# Fitting a helical minibinder to a DUF1579 protein

A site built from strands and loops poses a mixed chemical problem. Its exposed aromatic and aliphatic side chains favor a nonpolar cover, while its charges and backbone groups need polar partners to replace the water they lose. The target here, a DUF1579 domain-containing protein from Acidobacteriota, presents such a surface to a helical minibinder of 73 residues.

Target sequence: MEWGRSQQTRRARRRKPPAPSLSRSNLISGLAIGISPGRAEKSGEQGHGTNSIRRVMDGCVVEENFSGGDSMPLRGMSLSTFDARAQKWKQTWVDNEGGYLDFVGEFRDGHMILAREAAKDRRQVLQRMVFKNISAKDLDWSWERSLDGGKTWQVVWPIHYKRKI

Starting binder: SLKRKLEGIVEGLISMVKDDEEFAGLLRALLERLRKVSPDDEEEIRRIAREVFVVVIYGDTSDLEERLRRRAQ

A model of the two together, with the target as the first chain:
């Protein structure tokens, strides 16, 4: 059973120069130009949420506003930017459950991957989000964890995003 | 209904992670709480839904317990 989707939408390329690191380095079109009011739809008669993604601050920052809707009443936001010095994407996420998560990542082979290290109390736990199958109308997103240092990854929460507008 | 939708979500999550006994156990405990809640008690259903998110995103009960402790203050 698959749950919880937010829609992100790829935009046409911008003509003005973005912040120096965004237009040339590795941003998938979905993060750089996927700014739109969007609505997530879940398959199988689950509820659905929305995700609004846009570029702000002269195109140098990607702002996300997520709502899981009635079936998952979580609201959060993220800010993503490209760190030209590290040549990595960075994102911070905050939410209405007191969450504050930082991610580092990259775009590779059509996938955007943003990762963090979670708890280490009894074992190393790595977490990541993966964006793939990106098109003008939809994409797949997954929340994944690894208990073996990144050698294998278990999908915990898959979301299929569809553009509403 | 909201309760039925959330039950389906949690059941699906448990199936995806069943080879992680500790993680699946956290989700099963939440599912058992949810099954006892009246469908009309939407506030408690939404509270459980947020706890499911915390388990999924933060990965263990230690984060959940600490976060609940902080919210009680």
């Amino acid at each position: 059973m698959e749950w919880g989707r937010s829609q992100q939408t790829r935009r046409a390329r911008r003509r003005k120069p973005p912040a120096p690191s965004l237009s040339r380095s590795n941003l998938i079109s979905g993060l750089a130009i996927g700014i739109s009011p969007g609505r997530a739809e879940k398959s199988g008669e689950q509820g659905h949420g929305t995700n609004s993604i846009r570029r702000v601050m002269d195109g140098c920052v990607v702002e996300e506003n997520f709502s899981g809707g009635d079936s998952m009443p979580l609201r959060g936001m993220s800010l993503s930017t490209f760190d030209a010095r590290a040549q990595k994407w960075k994102q911070t996420w905050v939410d209405n459950e007191g969450g504050y998560l930082d991610f580092v990542g990259e775009f590779r082979d059509g996938h955007m991957i943003l990762a963090r290290e979670a708890a280490k109390d009894r074992r190393q736990v790595l977490q990541r989000m993966v964006f793939k199958n990106i098109s003008a109308k939809d994409l797949d997103w997954s929340w994944e964890r690894s208990l073996d240092g990144g050698k294998t990854w278990q999908v915990v929460w898959p979301i299929h995003y569809k553009r509403k507008i | 209904s909201l309760k039925r939708k959330l039950e389906g979500i949690v059941e699906g999550l448990i199936s995806m992670v069943k080879d992680d006994e500790e993680f699946a156990g956290l989700l099963r405990a939440l599912l058992e709480r949810l099954r006892k809640v009246s469908p009309d008690d939407e506030e408690e259903i939404r509270r459980i839904a947020r706890e499911v998110f915390v388990v999924v995103i933060y990965g263990d009960t230690s984060d959940l317990e600490e976060r609940l402790r902080r919210r009680a203050q």

All structures and binding outcomes here are predicted by computation, and none has been measured. Each design is made from, and compared with, the best design so far, called the reference. Substitutions are always in the binder.

## Design 1: position 60

The first design has leucine in place of Asp60, in a loop. The starting binder has no reliable placement on the target, so its residues have no known contacts. Computed binding goes down. The variant is also poorly placed, leaving the cost of trading a charge for a nonpolar group unexplained.

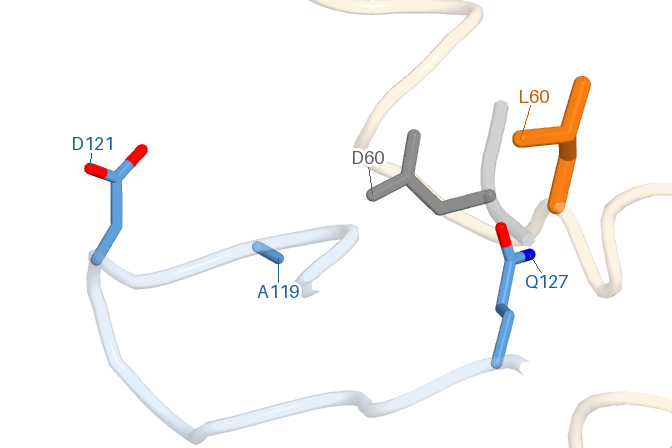
Leucine (orange) in place of Asp60 (gray), with target Ala119, Asp121 and Gln127 (blue). The close-ups each come from a single predicted structure, whose polar contacts are dashed; a bond that most other predictions lack is treated as absent in the text.

## Design 2: position 56

Tyrosine in place of Val56 puts a large aromatic ring in helix 3. The predicted effect is negative. The ring may be too bulky, but there is no dependable model of the complex to check this against.

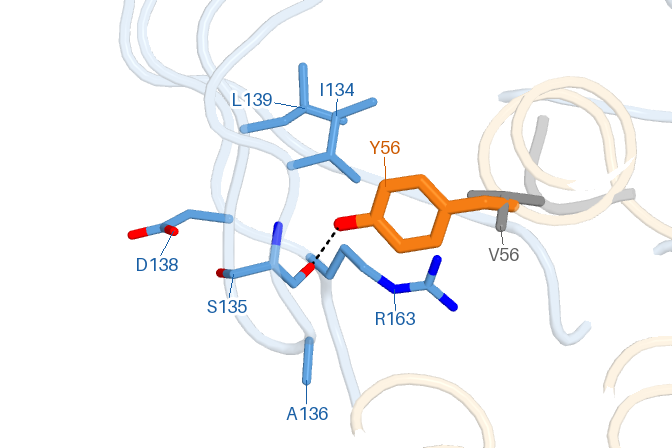
Tyrosine in place of Val56, with target Ile134, Leu139 and Arg163.

## Design 3: positions 2 and 49

This design combines methionine in place of Leu2, in helix 1, with glutamate in place of Ala49, in helix 3. It is predicted to bind more weakly. Its placement is uncertain, and neither the more flexible chain nor the added charge can be singled out.

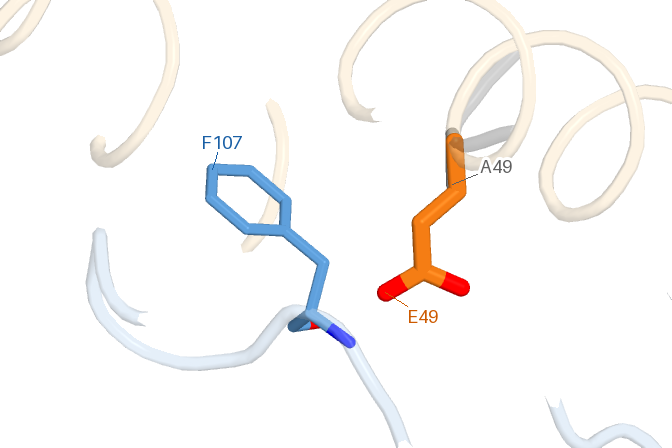
Glutamate in place of Ala49, with target Phe107.

## Design 4: position 23

In helix 2, glutamate in place of Phe23 exchanges an aromatic ring for a carboxylate. Computed binding falls. Lost nonpolar packing is a plausible cause, although no contacts can be assigned.

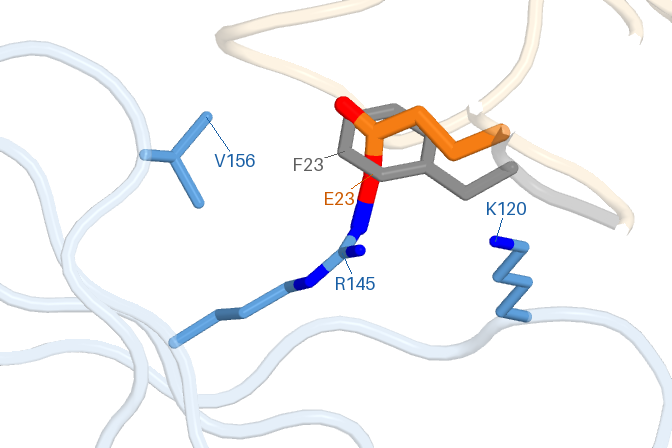
Glutamate in place of Phe23, with target Lys120, Arg145 and Val156.

## Design 5: position 50

Histidine in place of Arg50 shortens a side chain on helix 3 and removes most of its positive charge. The effect on predicted binding is negative. Reach or charge could matter, but the complex is too uncertain to say which.

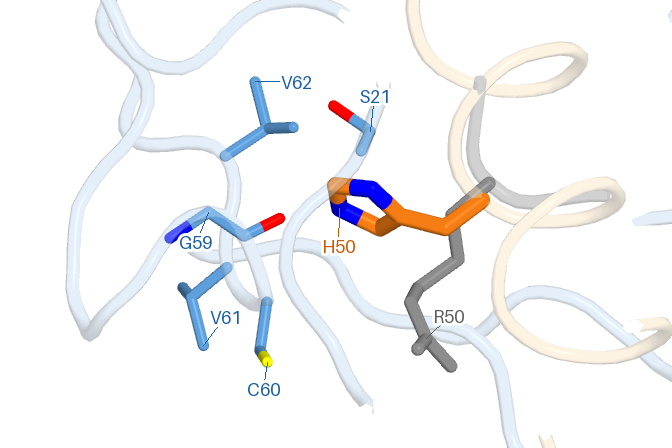
Histidine in place of Arg50, with target Ser21, Cys60 and Val61.

## Design 6: positions 22 and 54

Tyrosine stands in place of both Glu22, in helix 2, and Val54, in helix 3. Weaker binding is predicted. With no settled position on the target, the lost charge and added bulk cannot be tied to particular contacts.

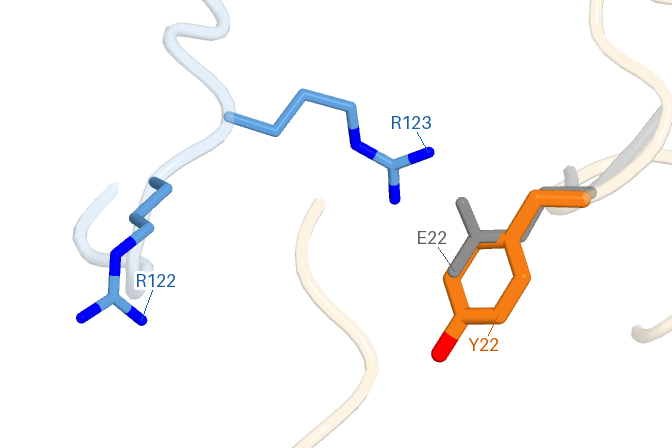
Tyrosine in place of Glu22, with target Arg122 and Arg123.

## Design 7: position 23

Tyrosine in place of Phe23 adds a hydroxyl to the ring in helix 2. Computed binding is about the same, and the starting binder remains the reference. Contacts are still unknown, but the contrast with glutamate suggests that this position favors an aromatic or largely nonpolar side chain.

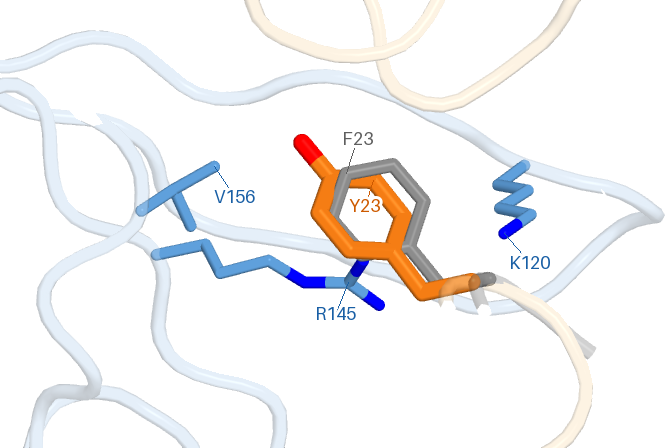
Tyrosine in place of Phe23, with target Lys120, Arg145 and Val156.

## Design 8: positions 22 and 67

Glutamine in place of Glu22, in helix 2, and asparagine in place of Arg67, in helix 4, turn charged groups into neutral amides. Computed binding goes down. Either charge may be useful, though this unresolved complex offers no explanation.

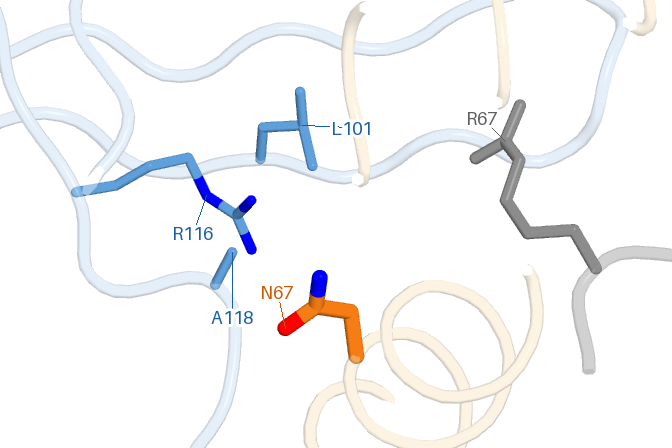
Asparagine in place of Arg67, with target Leu101, Arg116 and Ala118.

## Design 9: positions 62 and 63

Aspartate in place of Ser62 and glutamate in place of Asp63 add one acidic side chain and lengthen another at the start of helix 4. The design is predicted to bind far more tightly and becomes the reference.

The binder now takes a well-defined position. Its Asp62 makes a backbone-to-backbone hydrogen bond with target Ala119, rests against target Lys120 and hydrogen-bonds to the backbone of target Asp121, despite that residue's like charge. Binder Glu63 forms a salt bridge with target Arg116, perhaps helped by its extra methylene. These polar contacts probably anchor the helix, but the credit belongs to the pair, since neither substitution is tested alone.

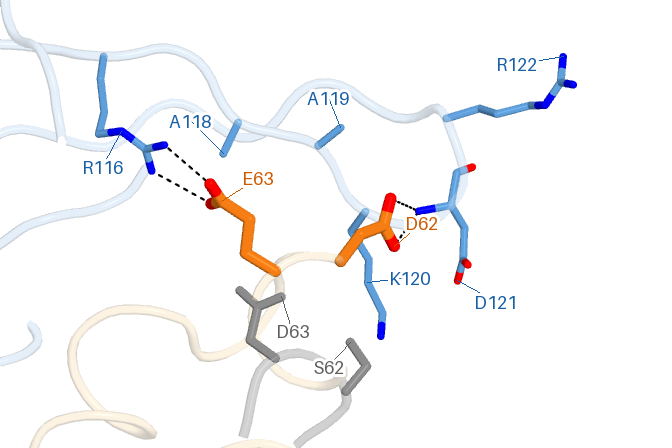
Aspartate in place of Ser62 and glutamate in place of Asp63, with target Arg116, Ala119, Lys120 and Asp121.

## Design 10: position 57

Next comes methionine in place of Ile57, a helix 3 residue that lies against target Trp143 and Trp157 and hydrogen-bonds through its backbone to target Gln127. Computed binding goes up, and the substitution is carried forward.

Methionine keeps the hydrogen bond and the Trp143 contact but loses the one with Trp157. Added contacts therefore do not explain the gain. An unbranched, flexible chain may simply fit more comfortably against the indole ring.

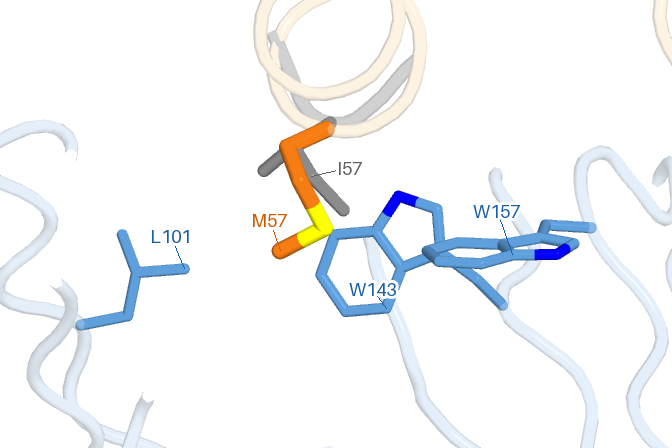
Methionine in place of Ile57, with target Leu101, Trp143 and Trp157.

## Design 11: positions 49 and 53

Helix 3 receives isoleucine in place of Ala49 and valine in place of Phe53. The alanine touches target Pro73, and the phenylalanine spans target Leu74, Asp95, Glu97 and Trp157. Predicted binding hardly changes, so the reference stays.

Isoleucine still meets Pro73, while valine contacts target Met72 and Leu74. In helix 1, binder Leu6 and Val17 gain contacts as Leu2 and Lys5 lose theirs. The gains and losses may offset each other.

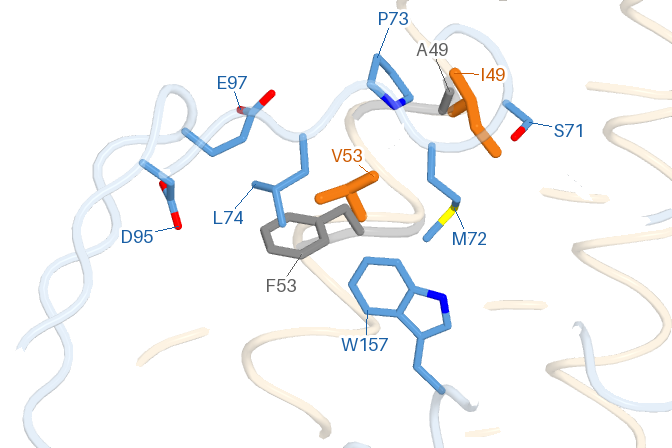
Isoleucine in place of Ala49 and valine in place of Phe53, with target Met72, Pro73, Leu74 and Trp157.

## Design 12: position 2

This design has tyrosine in place of Leu2, which sits against target loop residues Asp70 and Ser71. The predicted effect is strongly negative.

Tyrosine keeps both contacts and adds a hydrogen bond to the Ser71 backbone. Further along helix 1, however, binder Lys5 leaves target Ser71, binder Leu13 leaves target Trp157, and binder Met16 loses its backbone hydrogen bond to target Gln154. The larger ring may lever the helix away, outweighing its local gain.

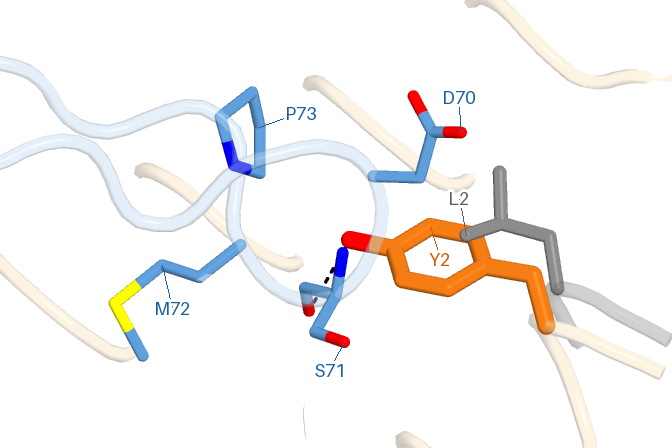
Tyrosine in place of Leu2, with target Asp70, Ser71, Met72 and Pro73.

## Design 13: position 61

Tryptophan in place of Thr61 enlarges a loop residue that nestles against target Ala118. Computed binding drops sharply.

The indole only grazes target Arg122, Arg123, Val125 and Arg145, and the binder shifts. Its Glu22 switches salt-bridge partners from target Lys120 to Arg122. Other polar contacts form, but helix 1 loses packing against target Ser71 and Val155. Tryptophan seems too large for the space that threonine fills.

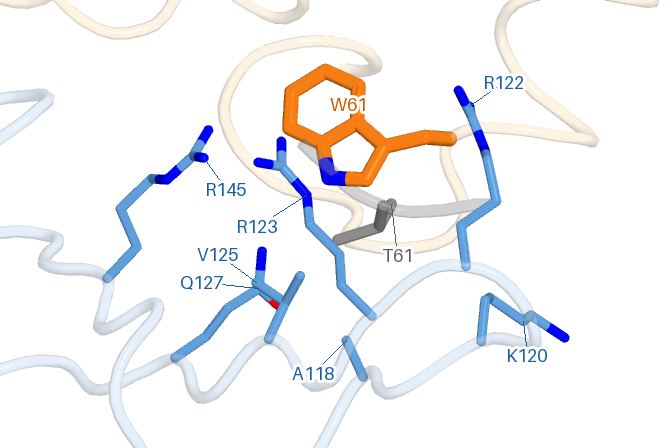
Tryptophan in place of Thr61, with target Ala118, Arg122, Val125 and Arg145.

## Design 14: position 61

Serine in place of Thr61 keeps the hydroxyl but removes a methyl group from the residue touching target Ala118. Much weaker binding is predicted.

Serine makes only glancing contact with target Ala118 and Ala119. Since larger and smaller replacements both fare poorly, the position appears to need threonine's close fit, and its branching may also steady the loop.

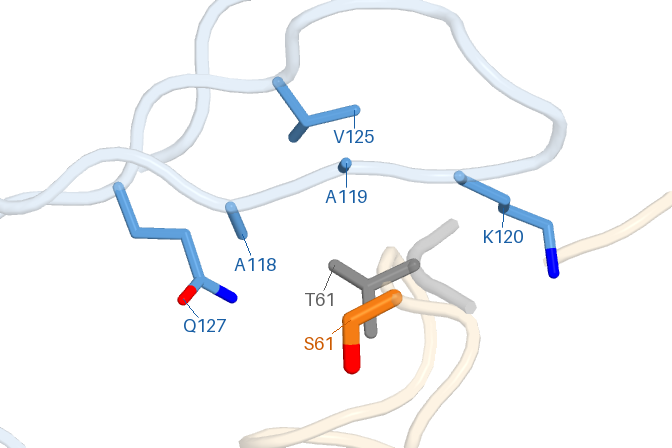
Serine in place of Thr61, with target Ala118, Ala119 and Lys120.

## Design 15: position 9

Helix 1 takes histidine in place of Ile9, which lightly brushes target Glu45, Ser71 and Met72. Computed binding goes down by a wide margin.

Histidine finds no lasting partner. Helix 3 gains contacts, but binder Leu2, Lys5 and Met16 lose theirs with target Asp70, Ser71 and Val155, respectively. A polar ring may unsettle helix 1 where an aliphatic chain helps to seat it.

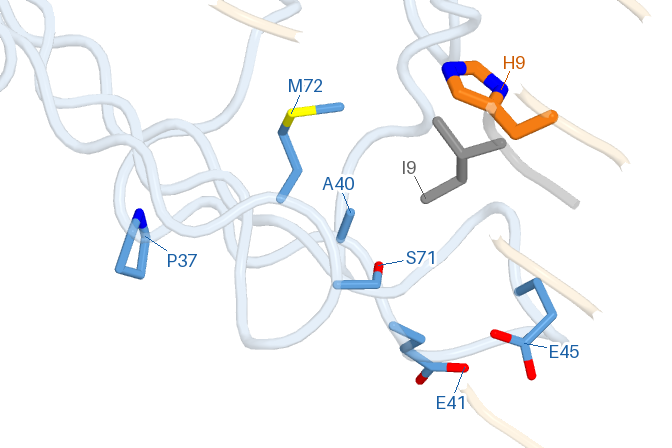
Histidine in place of Ile9, with target Glu45, Ser71 and Met72.

## Design 16: positions 63 and 67

Helix 4 carries tryptophan in place of Glu63 and asparagine in place of Arg67. The glutamate pairs with target Arg116, and the arginine hydrogen-bonds to the backbone of target Glu97 and Gly98. The predicted effect is large and negative.

The binder can no longer be placed reliably. Losing these polar links is a likely cause, although their shares are unknown. Asparagine also appears here in design 8, but never on its own.

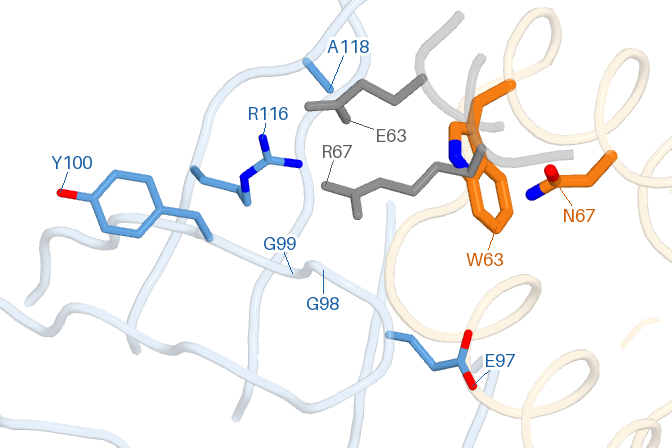
Tryptophan in place of Glu63 and asparagine in place of Arg67, overlaid on the reference pose with target Glu97, Gly98 and Arg116.

## Design 17: position 8

Alanine in place of Gly8 adds a methyl group at a helix 1 position with no persistent target contact. Computed binding is essentially unchanged, and glycine is kept. Alanine just reaches target Glu45, so the position probably lies at the margin of the interface.

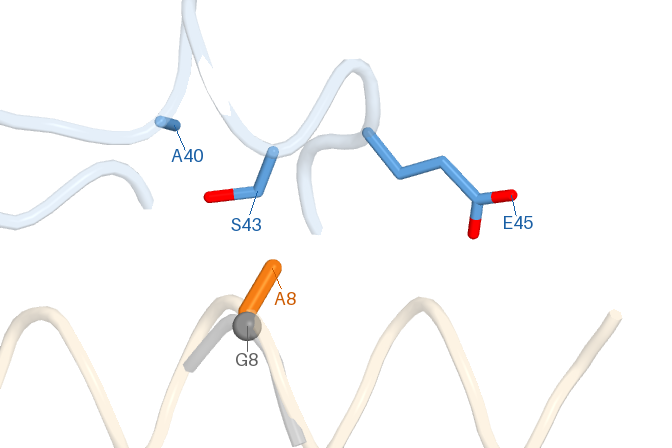
Alanine in place of Gly8, with target Ala40, Ser43 and Glu45.

## Design 18: position 13

Phenylalanine in place of Leu13 enlarges a helix 1 side chain that leans on target Trp157. The predicted effect is positive, and this design becomes the reference.

The ring keeps that contact and extends to target Pro37. Binder Ile9 now settles against target Met72, and binder Met57 reaches Trp157, although binder Lys5 loses target Ser71. The aromatic ring likely fills out a nonpolar patch shared by helices 1 and 3.

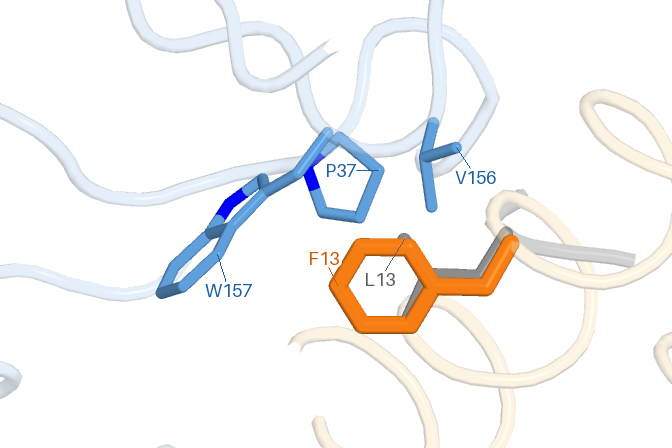
Phenylalanine in place of Leu13, with target Pro37, Val156 and Trp157.

## Design 19: positions 50 and 57

This design has asparagine in place of Arg50 and phenylalanine in place of Met57. The arginine lies along target Pro73 and Glu97, forms a salt bridge with the latter and hydrogen-bonds to the backbone of target Asn96. The methionine contacts target Trp143 and Trp157, and its backbone hydrogen-bonds to target Gln127 and Trp143. Computed binding falls steeply.

No trustworthy placement remains. Asparagine lacks arginine's charge and reach, and a rigid ring may crowd the tryptophans, so either substitution or both could be responsible.

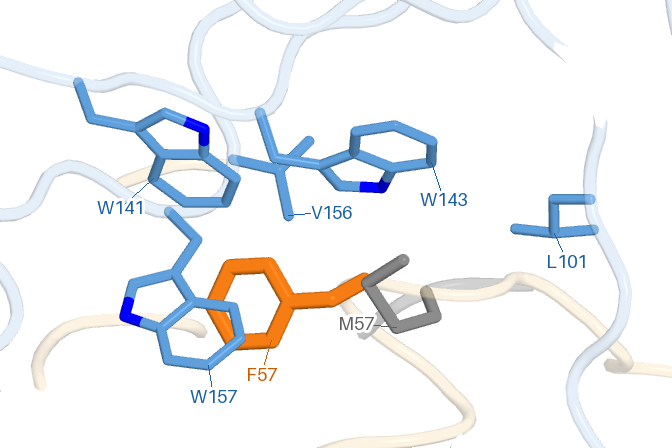
Phenylalanine in place of Met57, overlaid on the reference pose with target Leu101, Trp143 and Trp157.

## The resulting binder

Design 18 is the best overall and is predicted to bind far more tightly than the start, through a confidently modelled interface. Its substitutions give it Phe13, Met57, Asp62 and Glu63.

Final sequence: SLKRKLEGIVEGFISMVKDDEEFAGLLRALLERLRKVSPDDEEEIRRIAREVFVVVMYGDTDELEERLRRRAQ

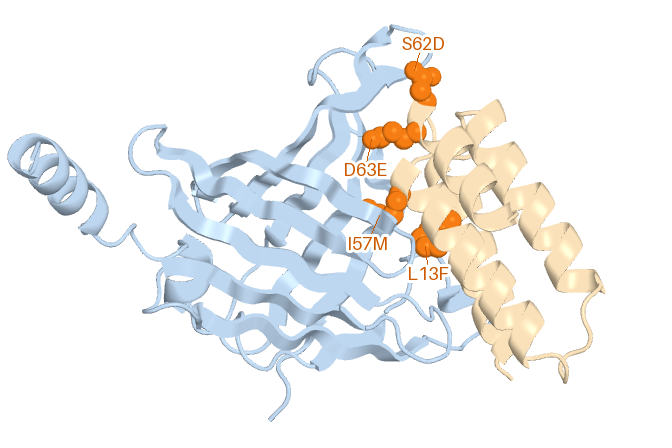
The final complex, with the target in pale blue, the binder in pale orange and the side chains that differ from the start as orange spheres.

## What this target wants from a binder

The predictions favor nonpolar cover for target Trp143, Val156 and Trp157. Phenylalanine suits binder position 13 and flexible methionine suits position 57, with Met16, Phe23, Phe53 and Val56 completing the patch. Tyrosine is tolerated at 23 in the starting binder, and valine is tolerated at 53 alongside isoleucine at 49.

Around this patch, the models favor complementary charges. The largest predicted step comes from binder Asp62 and Glu63 together, which engage the target's backbone at Ala119 and Asp121 and its Arg116 side chain. Binder Asp20 and Asp60 pair with target Arg145, and binder Glu22 with target Lys120. Binder Arg50 and Arg71 meet target Glu97, while binder Arg67 reaches the backbone of target Gly98. Several of these roles rest on modelled contacts alone.

Close fit also appears to matter, favoring threonine at binder position 61, leucine at 2 and isoleucine at 9. The predictions argue against tryptophan or serine at 61, tyrosine at 2 or 56, histidine at 9, glutamate at 23, and removing the charges at 50 or 60. They also caution against accepting a new hydrogen bond at the cost of contacts along helix 1.